# A minibinder and its mutants against a DUF6630 family protein

The binder covers a largely acidic surface on a DUF6630 family protein from uncultured Apibacter sp. Loops rich in aspartate and glutamate make up most of this surface, together with an exposed tryptophan, the end of a helix and a patch of strand residues.

Target sequence, possibly one domain of the protein: MEKYINIARKIVTNPDDLKQIRSELNYTYTNPDKFIENNERELNKENDLLWFILVDFLIDKHYAFEVDWKATIAEIESELDVLLDKHNLSFSFDLDQDTDELDAGEILAFINPLLKRTINYVLVNLDIDSDSYVTVIVTKNDLSDLEHLDKRITVY

Starting binder, 83 residues: MRRLTPEERFLIQQEAADLLQEHLGFTDRAEAEATAGRWRDANEAGLVRAHEQMPLGQRPKSADSYVEYVARRLVRLIRLARQ

Structure prediction before any mutation:
């Protein structure tokens, strides 16, 4: 359970939001059947319920976005703008190549060097074992610590 | 090394032929299917390896998404060769 709190500390900036996710993780840890019954994802007790609590919370509070693996550059730009706004960041980019053939993972990977160079932030994937990509943004300095917390955390 | 199953080979060919007609101007379905089949057969090991080398969290998971991923990569190879 503490692993998931440590991950949240790297991503969530609002102290009230951190307090809320700690509470939700504790509740689910002690009441897993109620989480499974009420969750929109098709889950069972054998899934890592704390991981999905964390991911869904991050999405709901706009610390993450979720896009399909075939999401377009326009869809990714729209989601990224919301994410950047949550962190009070400003960033724009222009890709030199035709993005119509690129999948979402390739687009996000092309953005990352530009983002890292200009504002020292990095886009990071949170694996939910699906055909969608959940993406958070963290500082370059926090990246190494974050990656070591869970193997489901990878850089684009 | 993983090999494509007969079902996967067929579905990849059909999806790639669809994409060739939609994006690369193939007007003849039989030609699109033949081209997709030849390129799939010539590049199977590389296509399978490209998927296997993706980070797990950045890899399409479902059987349907796998077919589509490989087909899109196959068509990209064909497009690049025709430039």
């Amino acid at each position: 359970m503490e692993k998931y709190i440590n991950i949240a500390r790297k991503i969530v900036t609002n102290p009230d939001d951190l307090k809320q996710i700690r509470s939700e993780l504790n509740y689910t840890y002690t009441n897993p059947d109620k989480f499974i019954e009420n969750n929109e994802r098709e889950l069972n007790k054998e899934n890592d319920l704390l991981w999905f609590i964390l991911v869904d919370f991050l999405i709901d509070k706009h610390y993450a976005f979720e896009v399909d693996w075939k999401a377009t550059i326009a869809e990714i730009e729209s989601e990224l703008d919301v994410l950047l706004d949550k962190h009070n960041l400003s960033f724009s980019f222009d890709l030199d190549q035709d993005t119509d053939e690129l999948d979402a993972g390739e687009i996000l990977a092309f953005i990352n060097p530009l983002l890292k160079r200009t504002i020292n932030y990095v886009l990071v994937n949170l694996d939910i074992d699906s055909d969608s990509y959940v993406t958070v943004i963290v500082t370059k300095n926090d990246l190494s610590d974050l990656e070591h917390l869970d193997k489901r955390i990878t850089v684009y | 090394m993983r090999r494509l199953t007969p079902e996967e080979r067929f579905l990849i060919q059909q999806e790639a032929a669809d994409l060739l007609q939609e994006h690369l101007g193939f007007t003849d379905r039989a030609e699109a299917e033949a081209t997709a089949g030849r390129w799939r057969d010539a590049n199977e090991a590389g296509l399978v390896r490209a998927h296997e080398q993706m980070p797990l969290g950045q890899r399409p998971k479902s059987a349907d998404s796998y077919v589509e991923y490989v087909a899109r990569r196959l068509v990209r190879l064909i497009r690049l060769a025709r430039q």

The binder's long loop before helix 3 runs from the target's strand patch (N125, Y133, T154 and Y156) to its D127–D131 loop. Helix 3 then crosses target W69 and K70 and presents arginines to target E101, D103 and E106.

All structures here, and all verdicts on whether binding rises, falls or holds, are computed rather than measured. Each mutant is made from, and compared with, the template, meaning the best design so far.

## 1. G57E

G57E makes the modelled interaction much weaker, and the starting design remains the template. The binder's loop glycine only grazes target N125, D127 and Y133, and the mutant cannot be placed reliably on the target. Glutamate may crowd this spot, repel D127 or disfavor a backbone shape that glycine allows.

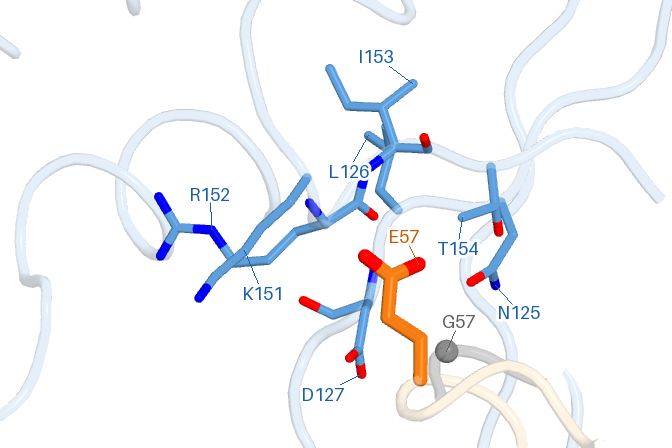
G57E laid onto the earlier design's pose, with the old residue in gray, the new side chain in orange and target residues, including N125, D127 and T154, in blue. These views use one predicted model apiece and draw its polar contacts as dashes; the text goes by what most predictions agree on, which may be fewer bonds.

## 2. Q58L

With Q58L the modelled interaction gets stronger, and this mutant becomes the template. The loop glutamine rests against target N125 and Y156 and hydrogen-bonds to T154 and the V155 backbone. Leucine gives up those side-chain bonds, keeps the backbone bond to target Y133, and nestles among N125, Y133, T154 and Y156. Binder P55 also reaches target T154.

The tyrosine-lined patch appears to favor nonpolar contact over glutamine's hydrogen bonds. The gain comes even though binder P60 and S65 lose contacts with target W69, and binder R73 loses its salt bridge to target D103.

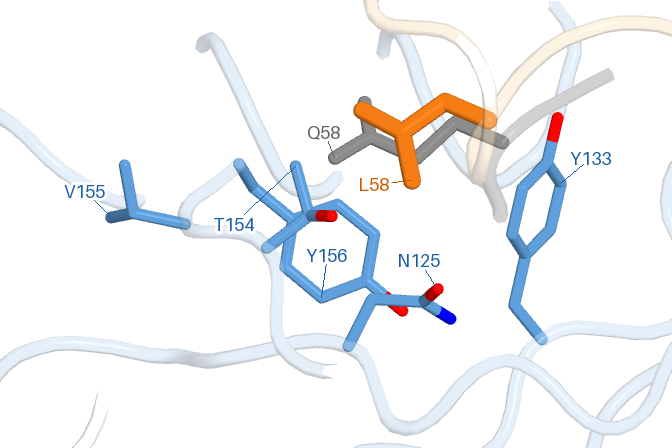
Q58L beside target N125, Y133, T154, V155 and Y156.

## 3. P55T and R79K

Together, P55T and R79K leave the modelled interaction far weaker, so neither is kept. In the template, loop residue P55 leans on target T154, while R79 in helix 3 touches target D98 and forms a salt bridge with E101. The mutant has no dependable pose. Threonine could loosen the loop, and lysine has less reach than arginine, but the two effects cannot be separated.

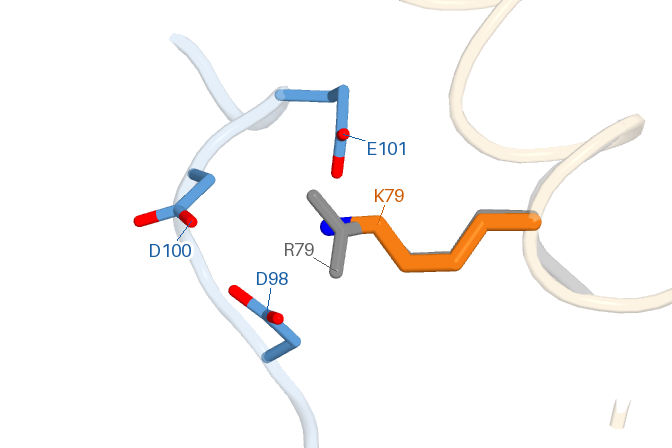
R79K laid onto the earlier design's pose, near target D98, D100 and E101.

## 4. L58I

The modelled interaction weakens sharply with L58I, and leucine stays. Isoleucine retains the contacts with target N125, Y133 and Y156, including the backbone hydrogen bond, but loses T154. Binder P60 returns to target W69. These shifts are small for so large an effect. Isoleucine branches closer to the backbone than leucine or glutamine, which may suit the loop or the patch poorly.

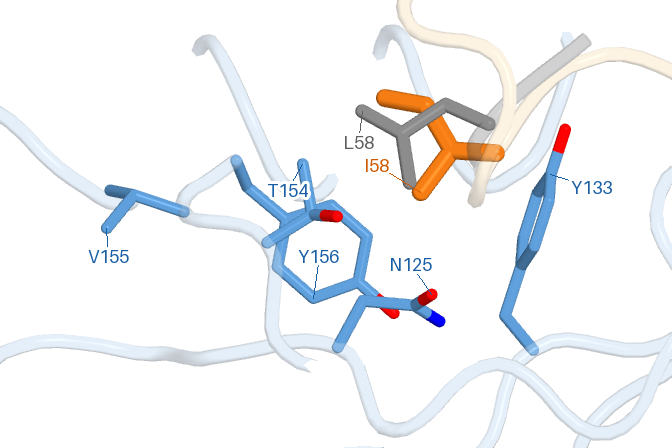
L58I among target N125, Y133, T154, V155 and Y156.

## 5. E44A

E44A leaves the modelled interaction essentially unchanged and is not adopted here. This helix 2 position makes no lasting contact with the target as either residue. Binder P60 regains target W69 and binder R73 regains target D103, so those contacts alone seem to add little.

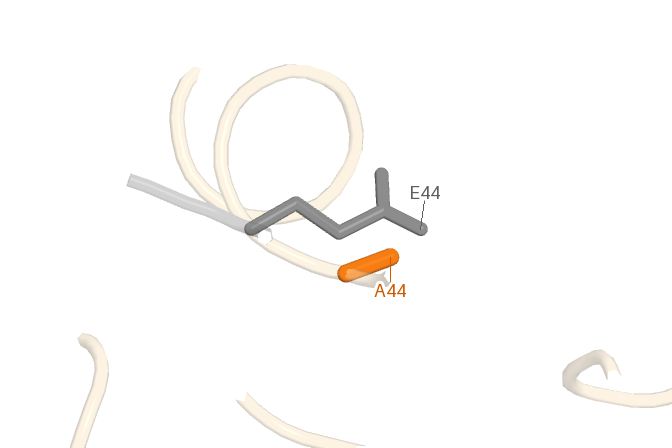
E44A, with no target residue close enough to be drawn.

## 6. H23R and E44A

Combining H23R with E44A strengthens the modelled interaction, and both enter the template. Because E44A alone is neutral, H23R is the likelier cause. Position 23, in helix 1, only skims target D100 and E101 before and after the mutation, but arginine's positive charge may attract this acidic loop from a distance. The P60 and R73 contacts seen with E44A alone reappear, joined by the hydrogen bond from binder S65 to target W69.

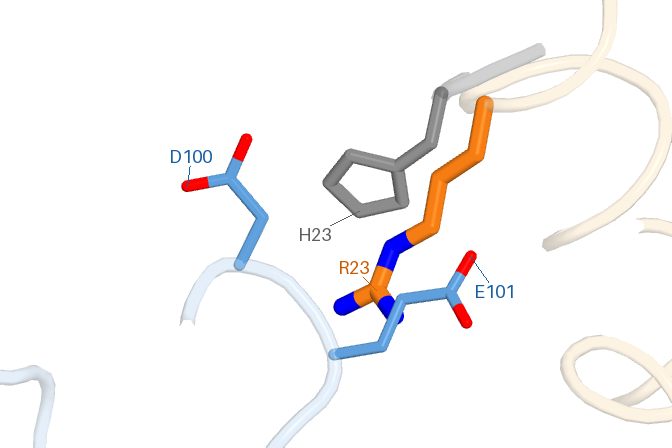
H23R near target D100 and E101.

## 7. M54L and Y69F

M54L with Y69F gives a stronger modelled interaction, and the pair is carried forward. Loop position 54 has no persistent target contact as methionine or leucine. In helix 3, binder F69 lies against target W69 just as the tyrosine does. Removing the hydroxyl might make that ring easier to bury, but the contacts do not explain the gain, and neither mutation can be credited alone.

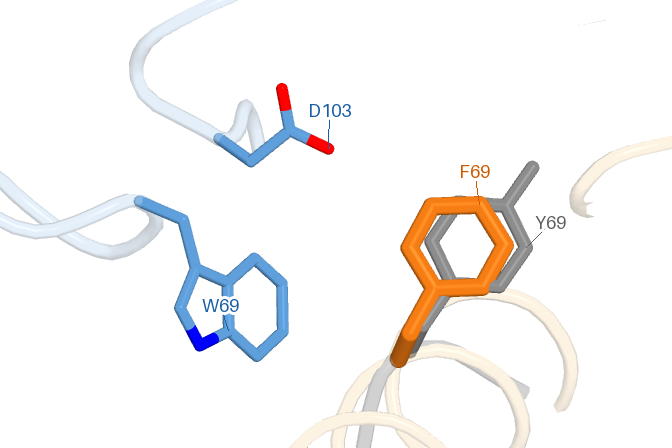
Binder mutation Y69F beside target W69 and D103.

## 8. E68D and R72K

E68D and R72K greatly weaken the modelled interaction, and the template stands. In helix 3, E68 and R72 both lie along target W69 and K70, with E68 forming a salt bridge to K70. The shorter aspartate keeps only its contact with W69, and the lysine touches target E101 instead. Binder P60, S65 and F69 also lose contacts with target W69. Both mutations preserve charge, which suggests that side-chain length and shape matter here.

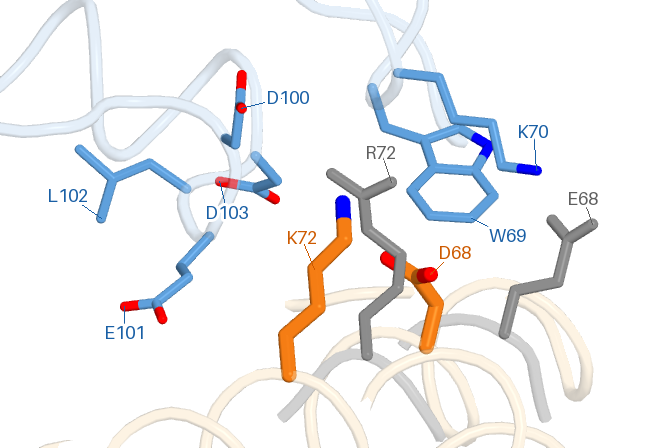
E68D and R72K with target W69, K70 and the D100–D103 loop.

## 9. K61V and S65D

The modelled interaction is far weaker with K61V and S65D, and both are dropped. Loop residue K61 forms a salt bridge with target D127, lies along D129 and S130, and bonds through its backbone to D131. S65, in helix 3, hydrogen-bonds to target W69 and D131. No trustworthy pose emerges for the mutant. Removing a positive charge and adding a negative one beside these aspartates plausibly replaces attraction with repulsion.

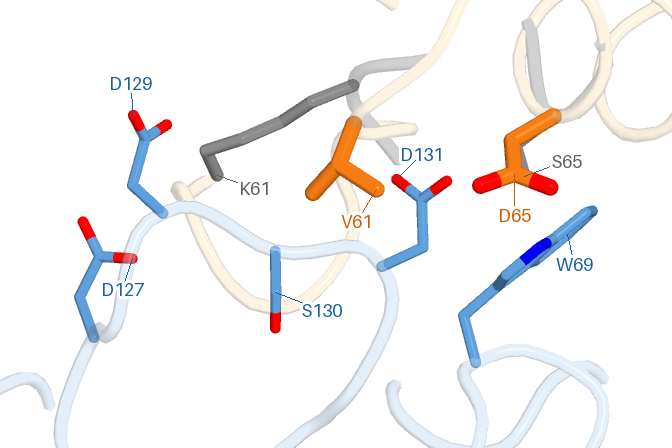
K61V and S65D laid onto the earlier design's pose, near target W69, D127, D129, S130 and D131.

## 10. L80K

L80K makes no real difference to the modelled interaction, and the template keeps leucine. Neither residue at this late position in helix 3 engages the target consistently. Added positive charge does not appear to help simply because the site is acidic.

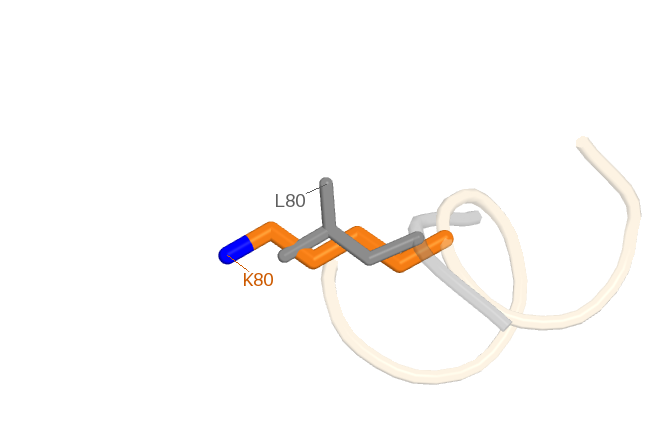
L80K, with no target residue near enough to be shown.

## 11. R72W and R73N

R72W paired with R73N yields a much weaker modelled interaction and is discarded. Tryptophan preserves the arginine's contacts with target W69 and K70 and adds E101. Asparagine, however, loses the salt bridges from R73 to target D103 and E106, and a new bridge from binder K61 to target D129 does not compensate. Lost charge pairing is a likely cause, though the bulky tryptophan may share the blame.

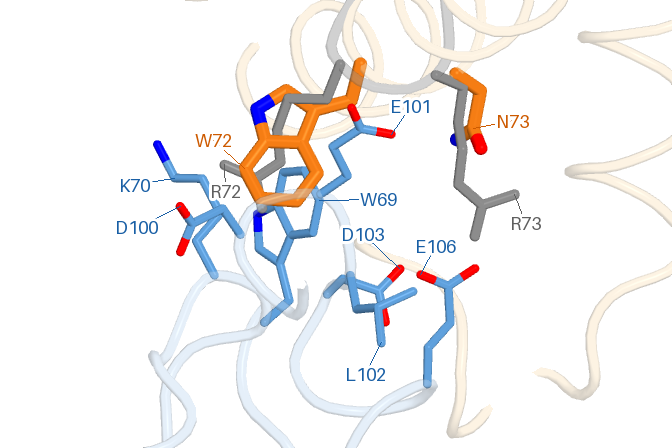
R72W and R73N facing target W69, K70, D100–D103 and E106.

## 12. R3E and R38A

The modelled interaction holds about level with R3E and R38A, and the template is unchanged. Position 3, in the N-terminal loop, and position 38, in helix 2, stay clear of the target in both designs. The binder becomes markedly less positive at no apparent cost, suggesting that the location of a charge matters more than the total.

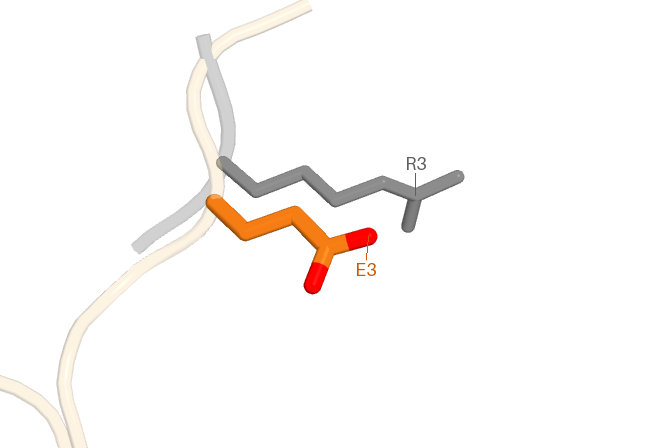
R3E, with no target residue within drawing range.

## 13. S62V

S62V weakens the modelled interaction severely, so serine is retained. This loop serine hydrogen-bonds to target D131 through both its backbone and its hydroxyl. Valine keeps the backbone bond but sets a nonpolar side chain against the aspartate. The lost hydroxyl bond is the probable cause, since it deprives a charged group of a partner.

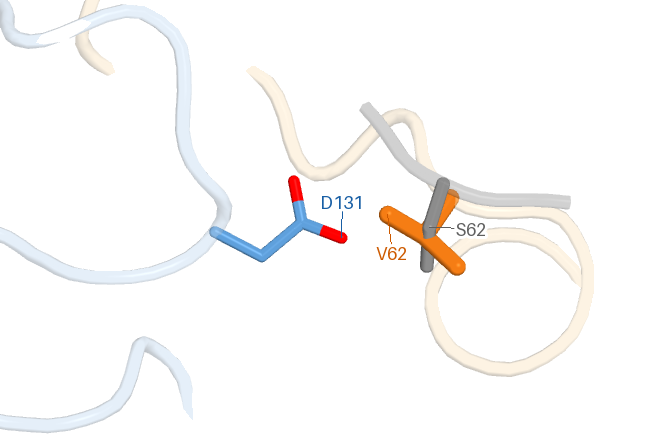
S62V next to target D131.

## 14. L56N and F69G

With L56N and F69G, the modelled interaction stays about the same, and neither is taken forward. Loop residue L56 only brushes target D127, whereas asparagine hydrogen-bonds to the backbone of target V155. Glycine gives up nearly all of the phenylalanine's contact with target W69.

The interface also rearranges. Binder R23 gains a salt bridge to target E101, and binder L54 reaches target D103 and E106. Meanwhile, binder L58 loses side-chain contact with target Y133, R73 its bridge to target D103, and R76 its bond to the target E101 backbone. Gains may be offsetting losses, so this does not show that the ring can be removed freely.

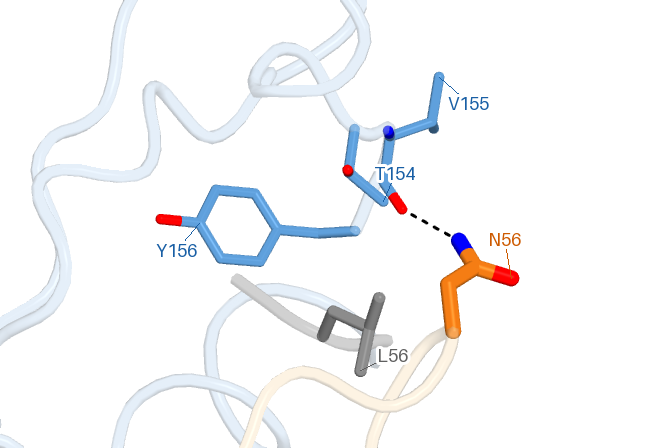
L56N near target T154, V155 and Y156, with the old binder laid onto the new pose.

## 15. L56A and R76K

A weaker modelled interaction results from L56A and R76K, and the template is kept. Alanine, like leucine, makes only glancing contact with target D127. R76, in helix 3, lies against target E101, hydrogen-bonds to its backbone and forms a salt bridge with E106. Lysine keeps only the bridge. Arginine's broader head group seems better able to span both sites, although a contribution from L56A cannot be excluded.

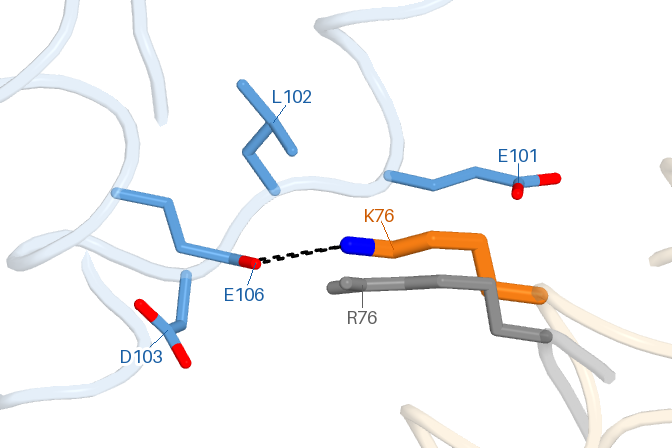
R76K beside target E101, L102, D103 and E106.

## 16. R72F and R76S

Under R72F and R76S the modelled interaction becomes much weaker, and both arginines stay. The mutant has no credible pose in which to compare contacts. Phenylalanine may fit poorly where R72 meets target W69 and K70, and serine is probably too short to link target E101 and E106. Together they also remove positive charge facing the acidic loop.

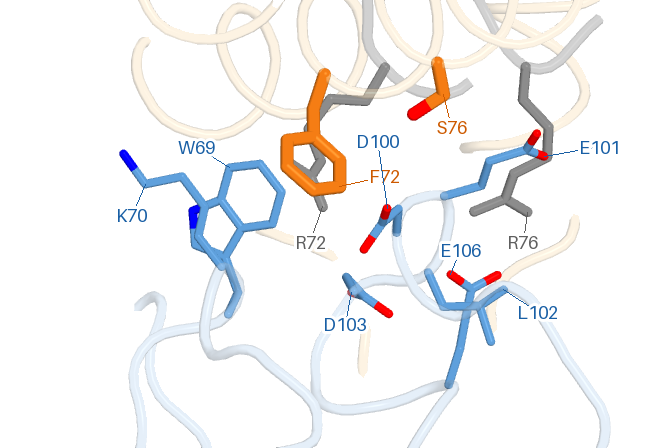
R72F and R76S laid onto the earlier design's pose, with target W69, K70, D100–D103 and E106.

## 17. E68D and F69H

E68D together with F69H weakens the modelled interaction considerably, and the pair is set aside. Aspartate hydrogen-bonds to target W69 but again loses K70. Histidine leaves target W69 to bond with D103, and binder R72 shifts from that tryptophan to the target D100 backbone. Binder P60 and S65 also lose contacts with it. The new polar bonds apparently cannot replace the arrangement around target W69 and K70, though E68D is never tested alone.

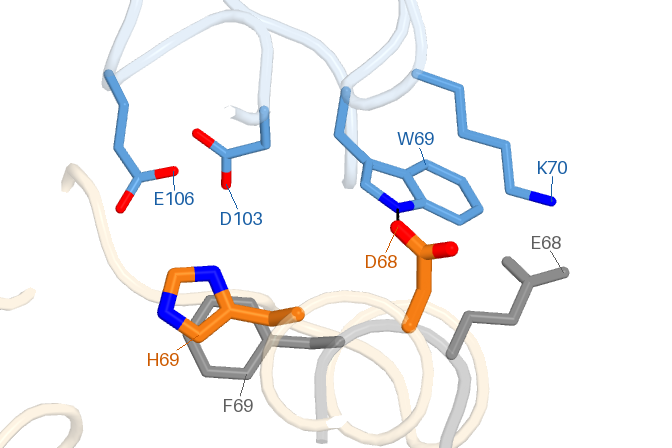
Binder mutations E68D and F69H with target W69, K70, D103 and E106.

## 18. E68S and R76Y

The modelled interaction is far weaker for E68S with R76Y, leaving the template as it is. Serine still touches target W69 but loses the salt bridge to K70, and binder R72 moves from target K70 toward E101. Tyrosine scarcely reaches target E101 and cannot form the bridge to E106. Binder P60 and S65 again lose contacts with target W69. Each mutation removes a charge pair from helix 3, so either or both could be responsible.

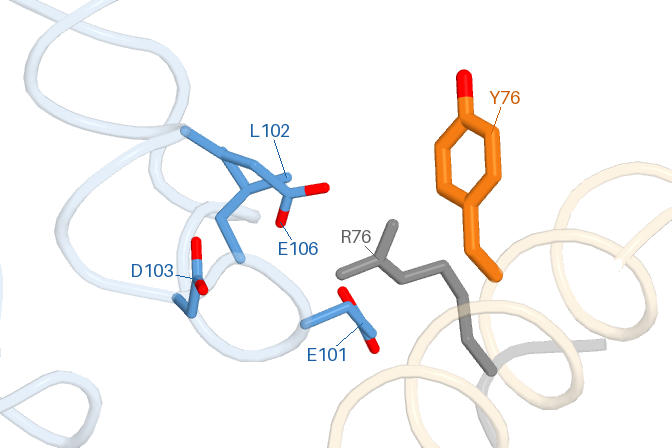
R76Y near target E101, L102, D103 and E106.

## The final design and what the target favors

The best design overall is mutant 7, which carries H23R, E44A, M54L, Q58L and Y69F. Its modelled interaction is much stronger than that of the starting design, and its interface is predicted with confidence.

Final binder: MRRLTPEERFLIQQEAADLLQERLGFTDRAEAEATAGRWRDANAAGLVRAHEQLPLGLRPKSADSYVEFVARRLVRLIRLARQ

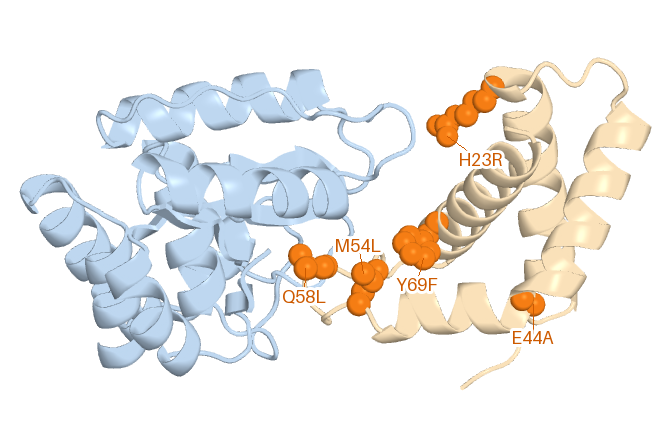
The final complex, with the target in pale blue, the binder in pale orange and the side chains that differ from the start as orange spheres.

In the binder's loop, the predictions favor leucine at 58 against target N125, Y133 and Y156, glycine at 57, and a serine hydroxyl at 62 for target D131. Single mutations support each of these choices. Paired mutations suggest also keeping P55 by target T154, K61 by target D127, and S65 between target W69 and D131.

Along helix 3, the predictions favor the reach of glutamate at 68 for target K70, with F69 and R72 helping to cover target W69. Arginines at 73, 76 and 79 match target E101, D103 and E106, and another at binder position 23 appears to help from nearby. These preferences rest mostly on paired mutations and are less certain individually.

The predictions argue against isoleucine at 58, valine at 62, new acidic side chains near the target's D127–D131 loop, and shortening or neutralizing the charged residues that helix 3 presents to the target. The charge changes tried away from the interface make little predicted difference.